Designing a nanobody against a Sulfurimonas HPt domain-containing protein

Target, an HPt domain-containing protein from Sulfurimonas (possibly a single domain of it): MLNKVEIDDTISKEDNIASILELAKSVCDNVFRDKETSFRIPYIYDYSIPANELGLDKKLIIQLIEDYISQIFKTYNMFHDSLENISKTIGSEKELKKLELKNLAHKNLGVARNLRIEDAQVLLTDLMNKHDDLEHLKRCIEALMACAFKLNPSYAYDVLKLKKVKDSL

Starting binder, a nanobody: QVQLVESGGGLVQSGDSLRLSCTASGRISGFIMIGWYRQAPGKRRELVADIFLDGDLYYADSVKGRFTISRDNTKDTVYLQMNSLKPEDTAVYYCNAMGLNGNTEYWGKGTQVTVSS

This is the structural model for those sequences.
Amino acid sequence: MLNKVEIDDTISKEDNIASILELAKSVCDNVFRDKETSFRIPYIYDYSIPANELGLDKKLIIQLIEDYISQIFKTYNMFHDSLENISKTIGSEKELKKLELKNLAHKNLGVARNLRIEDAQVLLTDLMNKHDDLEHLKRCIEALMACAFKLNPSYAYDVLKLKKVKDSL
Amino acid sequence: QVQLVESGGGLVQSGDSLRLSCTASGRISGFIMIGWYRQAPGKRRELVADIFLDGDLYYADSVKGRFTISRDNTKDTVYLQMNSLKPEDTAVYYCNAMGLNGNTEYWGKGTQVTVSS
Repeated sequence: MLNKVEIDDTISKEDNIASILELAKSVCDNVFRDKETSFRIPYIYDYSIPANELGLDKKLIIQLIEDYISQIFKTYNMFHDSLENISKTIGSEKELKKLELKNLAHKNLGVARNLRIEDAQVLLTDLMNKHDDLEHLKRCIEALMACAFKLNPSYAYDVLKLKKVKDSL
Repeated sequence: QVQLVESGGGLVQSGDSLRLSCTASGRISGFIMIGWYRQAPGKRRELVADIFLDGDLYYADSVKGRFTISRDNTKDTVYLQMNSLKPEDTAVYYCNAMGLNGNTEYWGKGTQVTVSS
């Protein structure tokens, strides 16, 4: 969903961000609407929680969140391709494709846990474990990008714009 | 910069136990996760078990109930206790860790585990 959003060069960066953020909120709210979670819906990330629990200053947490956003947007195509490969593969080779998805999700889950990003943790846990429900996992990947966008919309917008340029090459 | 050194591999019989160790040259509390992969001949590398920084654990379905991962932060060491070993567990076992930013991975050189029937 967010990966396919067209950036409107005729309006300000701020207006583009606001439009994309509204879409991101809708995507996140919809994927969590019927899901039991330990957090309130809509989820609002609090930077002070990982800062306090990890004993790290706020500036470092902000940098780690930016790195996380960049990684999620970079990894989107890999998640999408991994799901397509599972869908198209028959027999014992399908289990090898599921291992590839599990490994990719596991590494991203480690980062999300470290940074206390609770909505991402739920989505990545499903990506590791619910390989029989590929339509749900497709929604998880879209929500993962949307949840990442909400963490820092200004930074996420810049990452998304760069990704669209690289994808057009 | 950071080195991971595995030990404890060997040749055992089906049903035996082994304990693998992975010692880091730096503090393991500086990793967001640390754990074990394995690779059998002609197969892809498979995630076996992992410890997240928050203490949560992961196990592959094929090893649940038989393998136990643990850590000792004072020795900067992670352990994999492998019980009820099967020939299917035969592989090179690699220690793997990820740094705080999620972009830096560290791999050990691996230790061979061979389980005869």

The site is mostly helical. On the target, it includes basic residues (Lys102, Lys107, Arg113, Arg116), a stretch containing His106, Gly110, Val111 and Asn114, and several leucines (Leu54, Leu56, Leu64). Numbering is sequential along each chain and follows no antibody scheme.

All structures and outcomes here are computed, and none has been measured. Each mutant is made from, and compared with, the best design so far, called the parent.

Q: Consider I32T/L53M/E105L. Does it raise, lower or preserve predicted binding?

A: It lowers it. The changes fall one in each of the binder's three CDR loops. Neither parent nor mutant can be placed reliably on the target, so contacts offer no explanation.

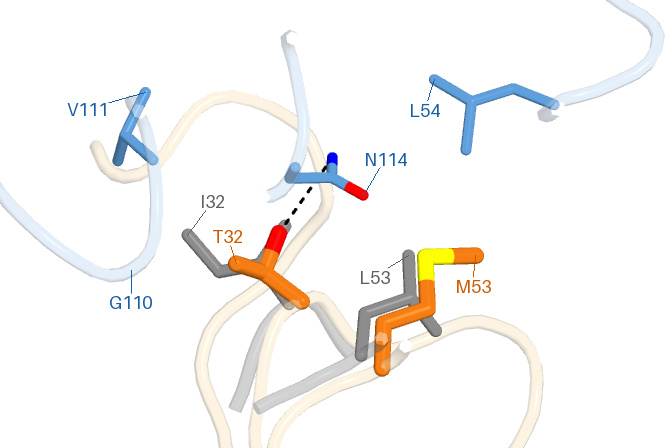
I32T and L53M near target Leu54, Val111 and Asn114, with old side chains gray, new ones orange and target residues blue. Throughout, dashed lines are the polar contacts of just the one model drawn; the description keeps to bonds found in a majority of the models.

Q: Were the binder to carry F52I/G102N, how would it fare?

A: Likely worse than the parent. CDR2 loses an aromatic ring and CDR3 a flexible glycine, but with the binding mode still uncertain, neither change can be blamed.

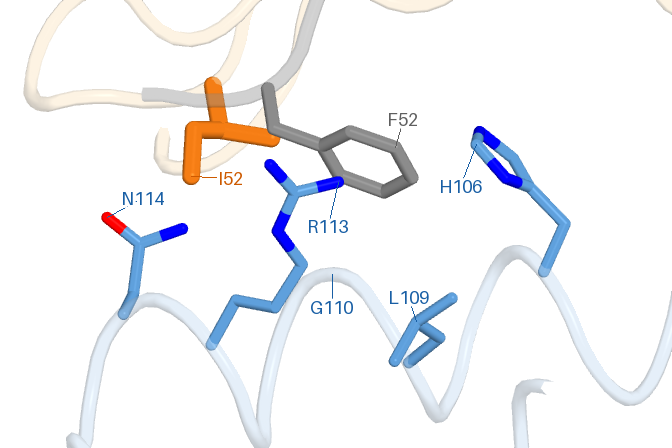
F52I beside target His106, Leu109, Gly110 and Arg113.

Q: Up, down or flat: predicted binding after D50L?

A: Down. A CDR2 carboxylate becomes a hydrophobic side chain of similar size. There is no dependable structure to show why that hurts.

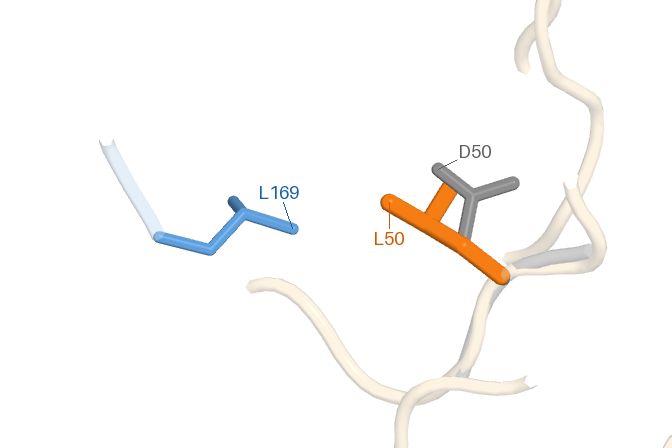
D50L near target Leu169, with the parent laid onto the mutant's pose.

Q: Consider F52I/D54S/D56L. Is it expected to raise, lower or preserve binding?

A: To lower it. CDR2 gives up a ring and two negative charges. Shedding acids may suit a basic site poorly, though the placement is too uncertain to tell. The starting design remains the parent.

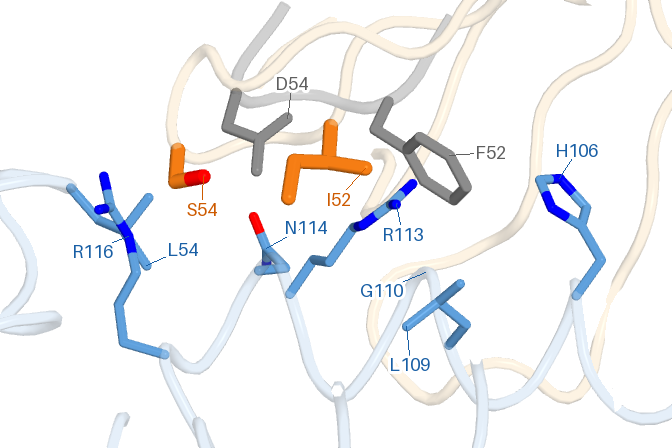
F52I and D54S with target His106, Arg113, Asn114 and Arg116.

Q: How would a binder carrying L53F fare against the parent?

A: Likely better, and L53F is carried forward. The nanobody now takes a defined position on the target. Yet its Phe53, in CDR2, only grazes target Asn114, so direct contact hardly explains the gain. The ring may help the loop settle.

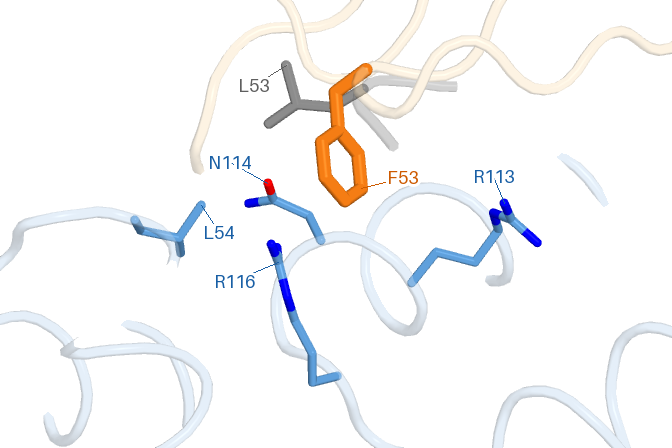
L53F near target Leu54, Arg113, Asn114 and Arg116.

Q: Is modelled binding up, down or flat after D54N?

A: Down, by a lot. In the parent, binder Asp54 in CDR2 forms a salt bridge with target Arg113. Asparagine keeps the shape but drops the charge, and the mutant no longer docks convincingly. This suggests that the charge itself matters.

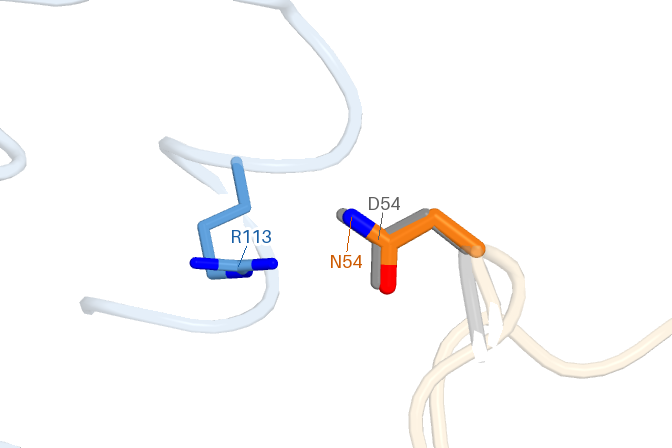
D54N beside target Arg113, with the mutant laid onto the parent's pose.

Q: Consider D50H. Does it raise, lower or preserve computed binding?

A: It lowers it sharply. Binder Asp50 lies against target His106 and hydrogen-bonds to it, whereas the mutant has no reliable placement. Since leucine also loses here, the position probably calls for a small hydrogen-bond acceptor.

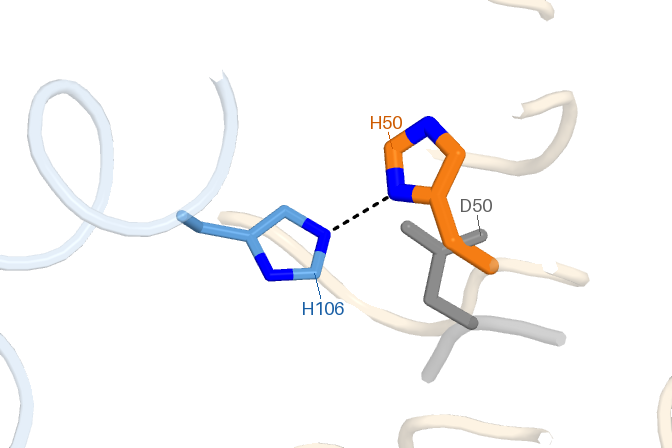
D50H beside target His106.

Q: Were the binder to carry F53R/D56E, how would it compare with the parent?

A: Likely better, and both CDR2 changes are kept. Binder Arg53 hydrogen-bonds to target Asn114, which phenylalanine only brushed. Binder Glu56 still rests against target Arg113 but lacks the salt bridge of Asp56, and binder Phe52 gains contact with target Leu109. The new hydrogen bond may help, but the two changes are not tested apart.

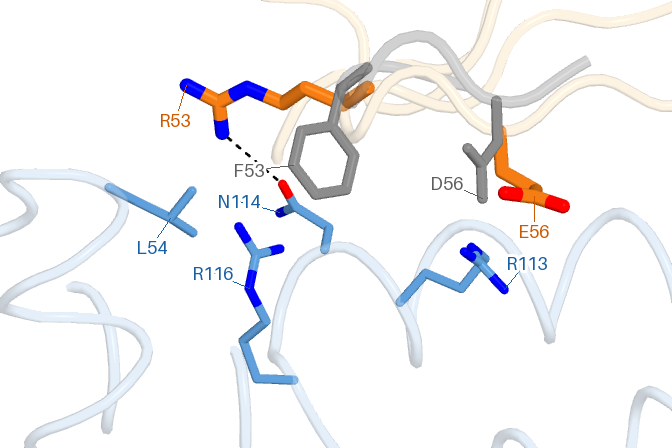
F53R/D56E with target Leu54, Arg113, Asn114 and Arg116.

Q: Up, down or flat: expected binding after R53L?

A: Down. Restoring the binder's original leucine replaces the hydrogen bond to target Asn114 with glancing contacts to target Leu54 and Asn114. That points to a role for arginine's long reach and polar tip, and Arg53 stays.

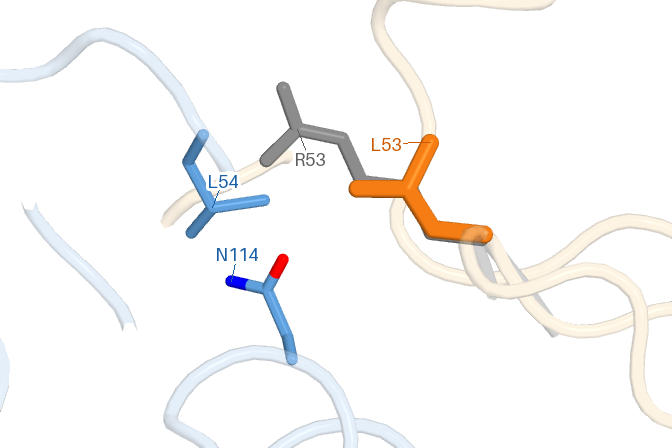
R53L near target Leu54 and Asn114.

Q: Consider F52D. Does it raise, lower or preserve predicted binding?

A: It raises it, and this mutant becomes the parent. Binder Phe52 lies across target His106, Leu109, Gly110 and Arg113, while Asp52 only just reaches Arg113. Around it the interface rearranges. Binder Asp54 switches its salt bridge from target Arg113 to Arg116, and binder Tyr58 settles against target Lys102 and His106. Binder Met33 and Glu56 lose contact with target Lys107 and Arg113, respectively. Extra negative charge near the arginines, along with the new fit, may outweigh the lost packing.

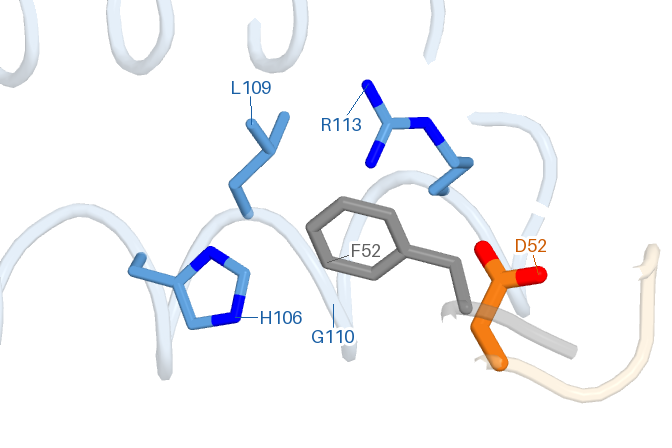
F52D with target His106, Leu109, Gly110 and Arg113.

Q: How would the binder fare with M33Y/Y58W?

A: Likely far worse than the parent. In CDR1, Met33 meets target His106 and Gly110, whereas Tyr33 meets Lys107 and Gly110. In CDR2, Trp58 keeps tyrosine's contacts with target Lys102 and Met128 but also leaves His106. Binder framework residues Arg45 and Glu46 reach target Asn103 and Leu99, while binder Leu100 comes off target Leu64. Either larger side chain could be pushing the nanobody out of position.

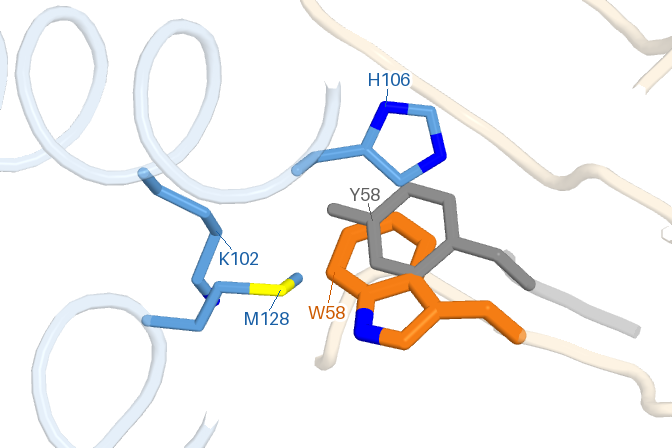
Y58W beside target Lys102, His106 and Met128.

Q: Is computed binding up, down or flat after D50K/L100E/E105D?

A: Far down, and no trustworthy complex emerges. The changes disturb binder Asp50's hydrogen bond to target His106 and, in CDR3, Leu100's packing against target Leu56 and Leu64 and Glu105's salt bridge to target Lys107. A positive charge facing a basic surface, an acid among leucines and a shortened reach are all plausible causes.

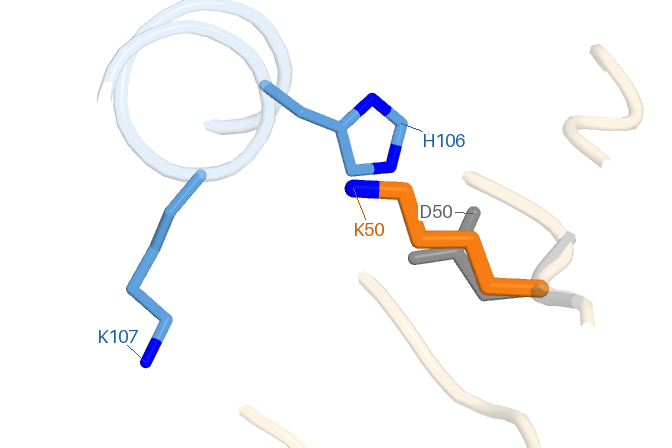
D50K near target His106 and Lys107, with the mutant laid onto the parent's pose.

Q: Consider M33L. Does it raise, lower or preserve modelled binding?

A: It roughly preserves it, and the parent keeps Met33. Binder Leu33 still covers target Gly110 but no longer reaches His106. That second contact appears dispensable when a similarly sized hydrophobic residue fills the position.

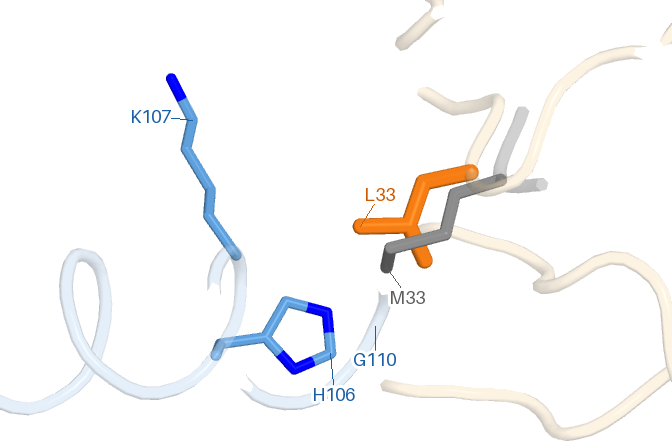
M33L near target His106, Lys107 and Gly110.

Q: Were the binder to carry R53Y, how would it fare?

A: Likely much worse. In this parent, binder Arg53 only skims target Leu54 and Asn114. Tyr53 presses against target Leu54, but binder Leu100 loses its hold on target Leu64. The ring may gain its local contact by shifting the binder at the expense of CDR3.

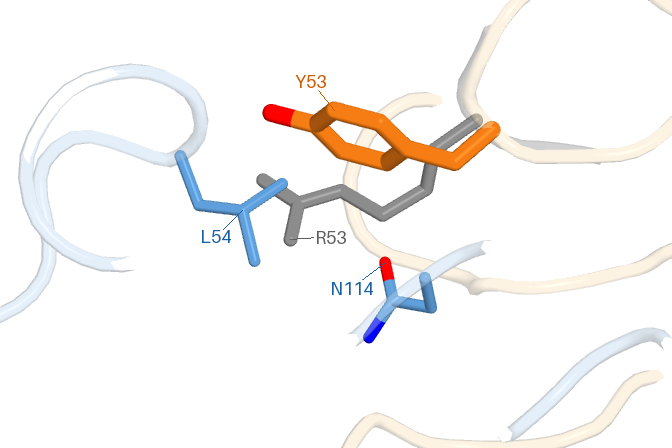
R53Y beside target Leu54 and Asn114.

Q: Up, down or flat: predicted binding after D50Y/Y58W/L100Y?

A: Steeply down. In the parent, binder Asp50 and Tyr58 both meet target His106, and binder Leu100 sits against target Leu56 and Leu64. With all three enlarged, the mutant finds no clear binding mode. Crowding is a reasonable guess, though no single change can be picked out.

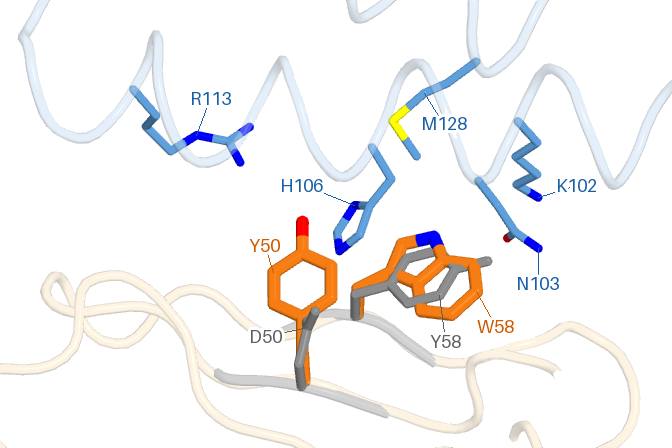
D50Y and Y58W near target Lys102, His106 and Met128, with the mutant laid onto the parent's pose.

Q: Consider M98Q. Is it expected to raise, lower or preserve binding?

A: To lower it. Binder Met98, in CDR3, leans on target Lys107, while Gln98 makes only faint contact with Lys107 and Val111. Binder Asn101 gains a hydrogen bond to target Asp67, apparently too little to compensate. A polar amide may sit poorly beside valine and lysine's hydrocarbon stem.

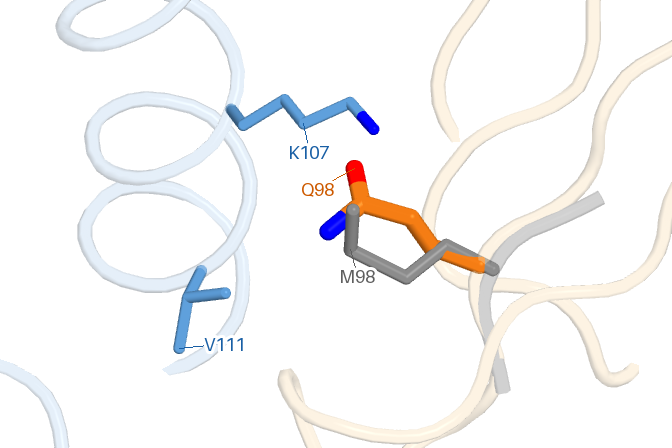
M98Q near target Lys107 and Val111.

Q: How would a binder carrying L57K/M98L/N103S fare against the parent?

A: Likely better, and all three changes are kept. Position 57 in CDR2 has no consistent target contact before or after. In CDR3, Leu98 trades methionine's packing for a light touch on target Lys107 and Val111, and Ser103 brushes only target Gln71 where asparagine also brushed Asp67. Elsewhere, binder Arg53 regains its hydrogen bond to target Asn114, and binder Glu56 returns to target Arg113. The benefit may therefore be indirect, and no one change can claim it.

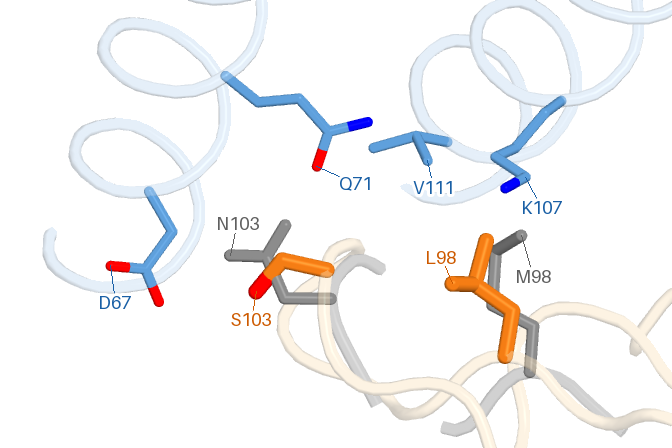
M98L and N103S with target Asp67, Gln71, Lys107 and Val111.

This mutant is the best design overall, differing from the start by F52D/L53R/D56E/L57K/M98L/N103S. It is predicted to bind far better than the starting nanobody, with moderate confidence in the modelled interface.

Final sequence: QVQLVESGGGLVQSGDSLRLSCTASGRISGFIMIGWYRQAPGKRRELVADIDRDGEKYYADSVKGRFTISRDNTKDTVYLQMNSLKPEDTAVYYCNALGLNGSTEYWGKGTQVTVSS

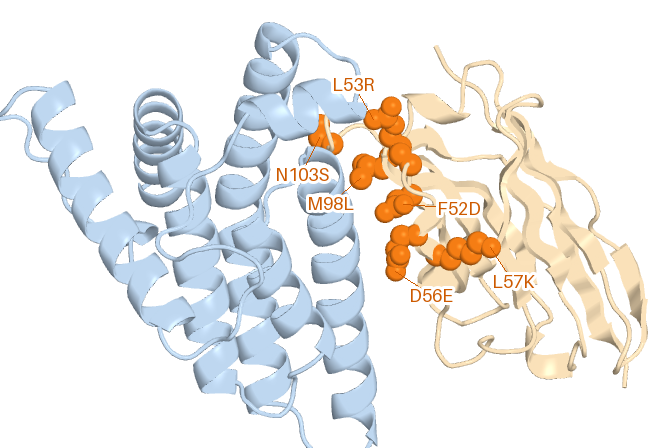
The whole final complex, with the target pale blue, the binder pale orange and side chains that differ from the start as orange spheres.

The predictions favor a binder that meets this target's basic residues with acids. In the final model, binder Asp52, Asp54 and Glu105 form salt bridges with target Arg113, Arg116 and Lys107, respectively, and binder Asp50 hydrogen-bonds to target His106. Single changes support aspartate at 50, 52 and 54, while Glu105 is never tested alone. At binder position 53, arginine is preferred, probably because it can hydrogen-bond to target Asn114.

Around these polar contacts, the models favor packing without added bulk: methionine or leucine at binder position 33 over target Gly110, tyrosine at 58 against target Lys102, His106 and Met128, a nonpolar residue at 98, and leucine at 100 against target Leu64. Binder Ile32, Leu47 and Arg44 also meet target Val111, His106 and Glu100, and the backbone of binder Gly102 hydrogen-bonds to target Gln71, though their individual worth is unknown.

The predictions argue against replacing binder Asp50, neutralizing Asp54, or putting tyrosine at 53 or glutamine at 98. Larger aromatics at 33, 58 and 100 also look risky, although that evidence comes only from combined changes.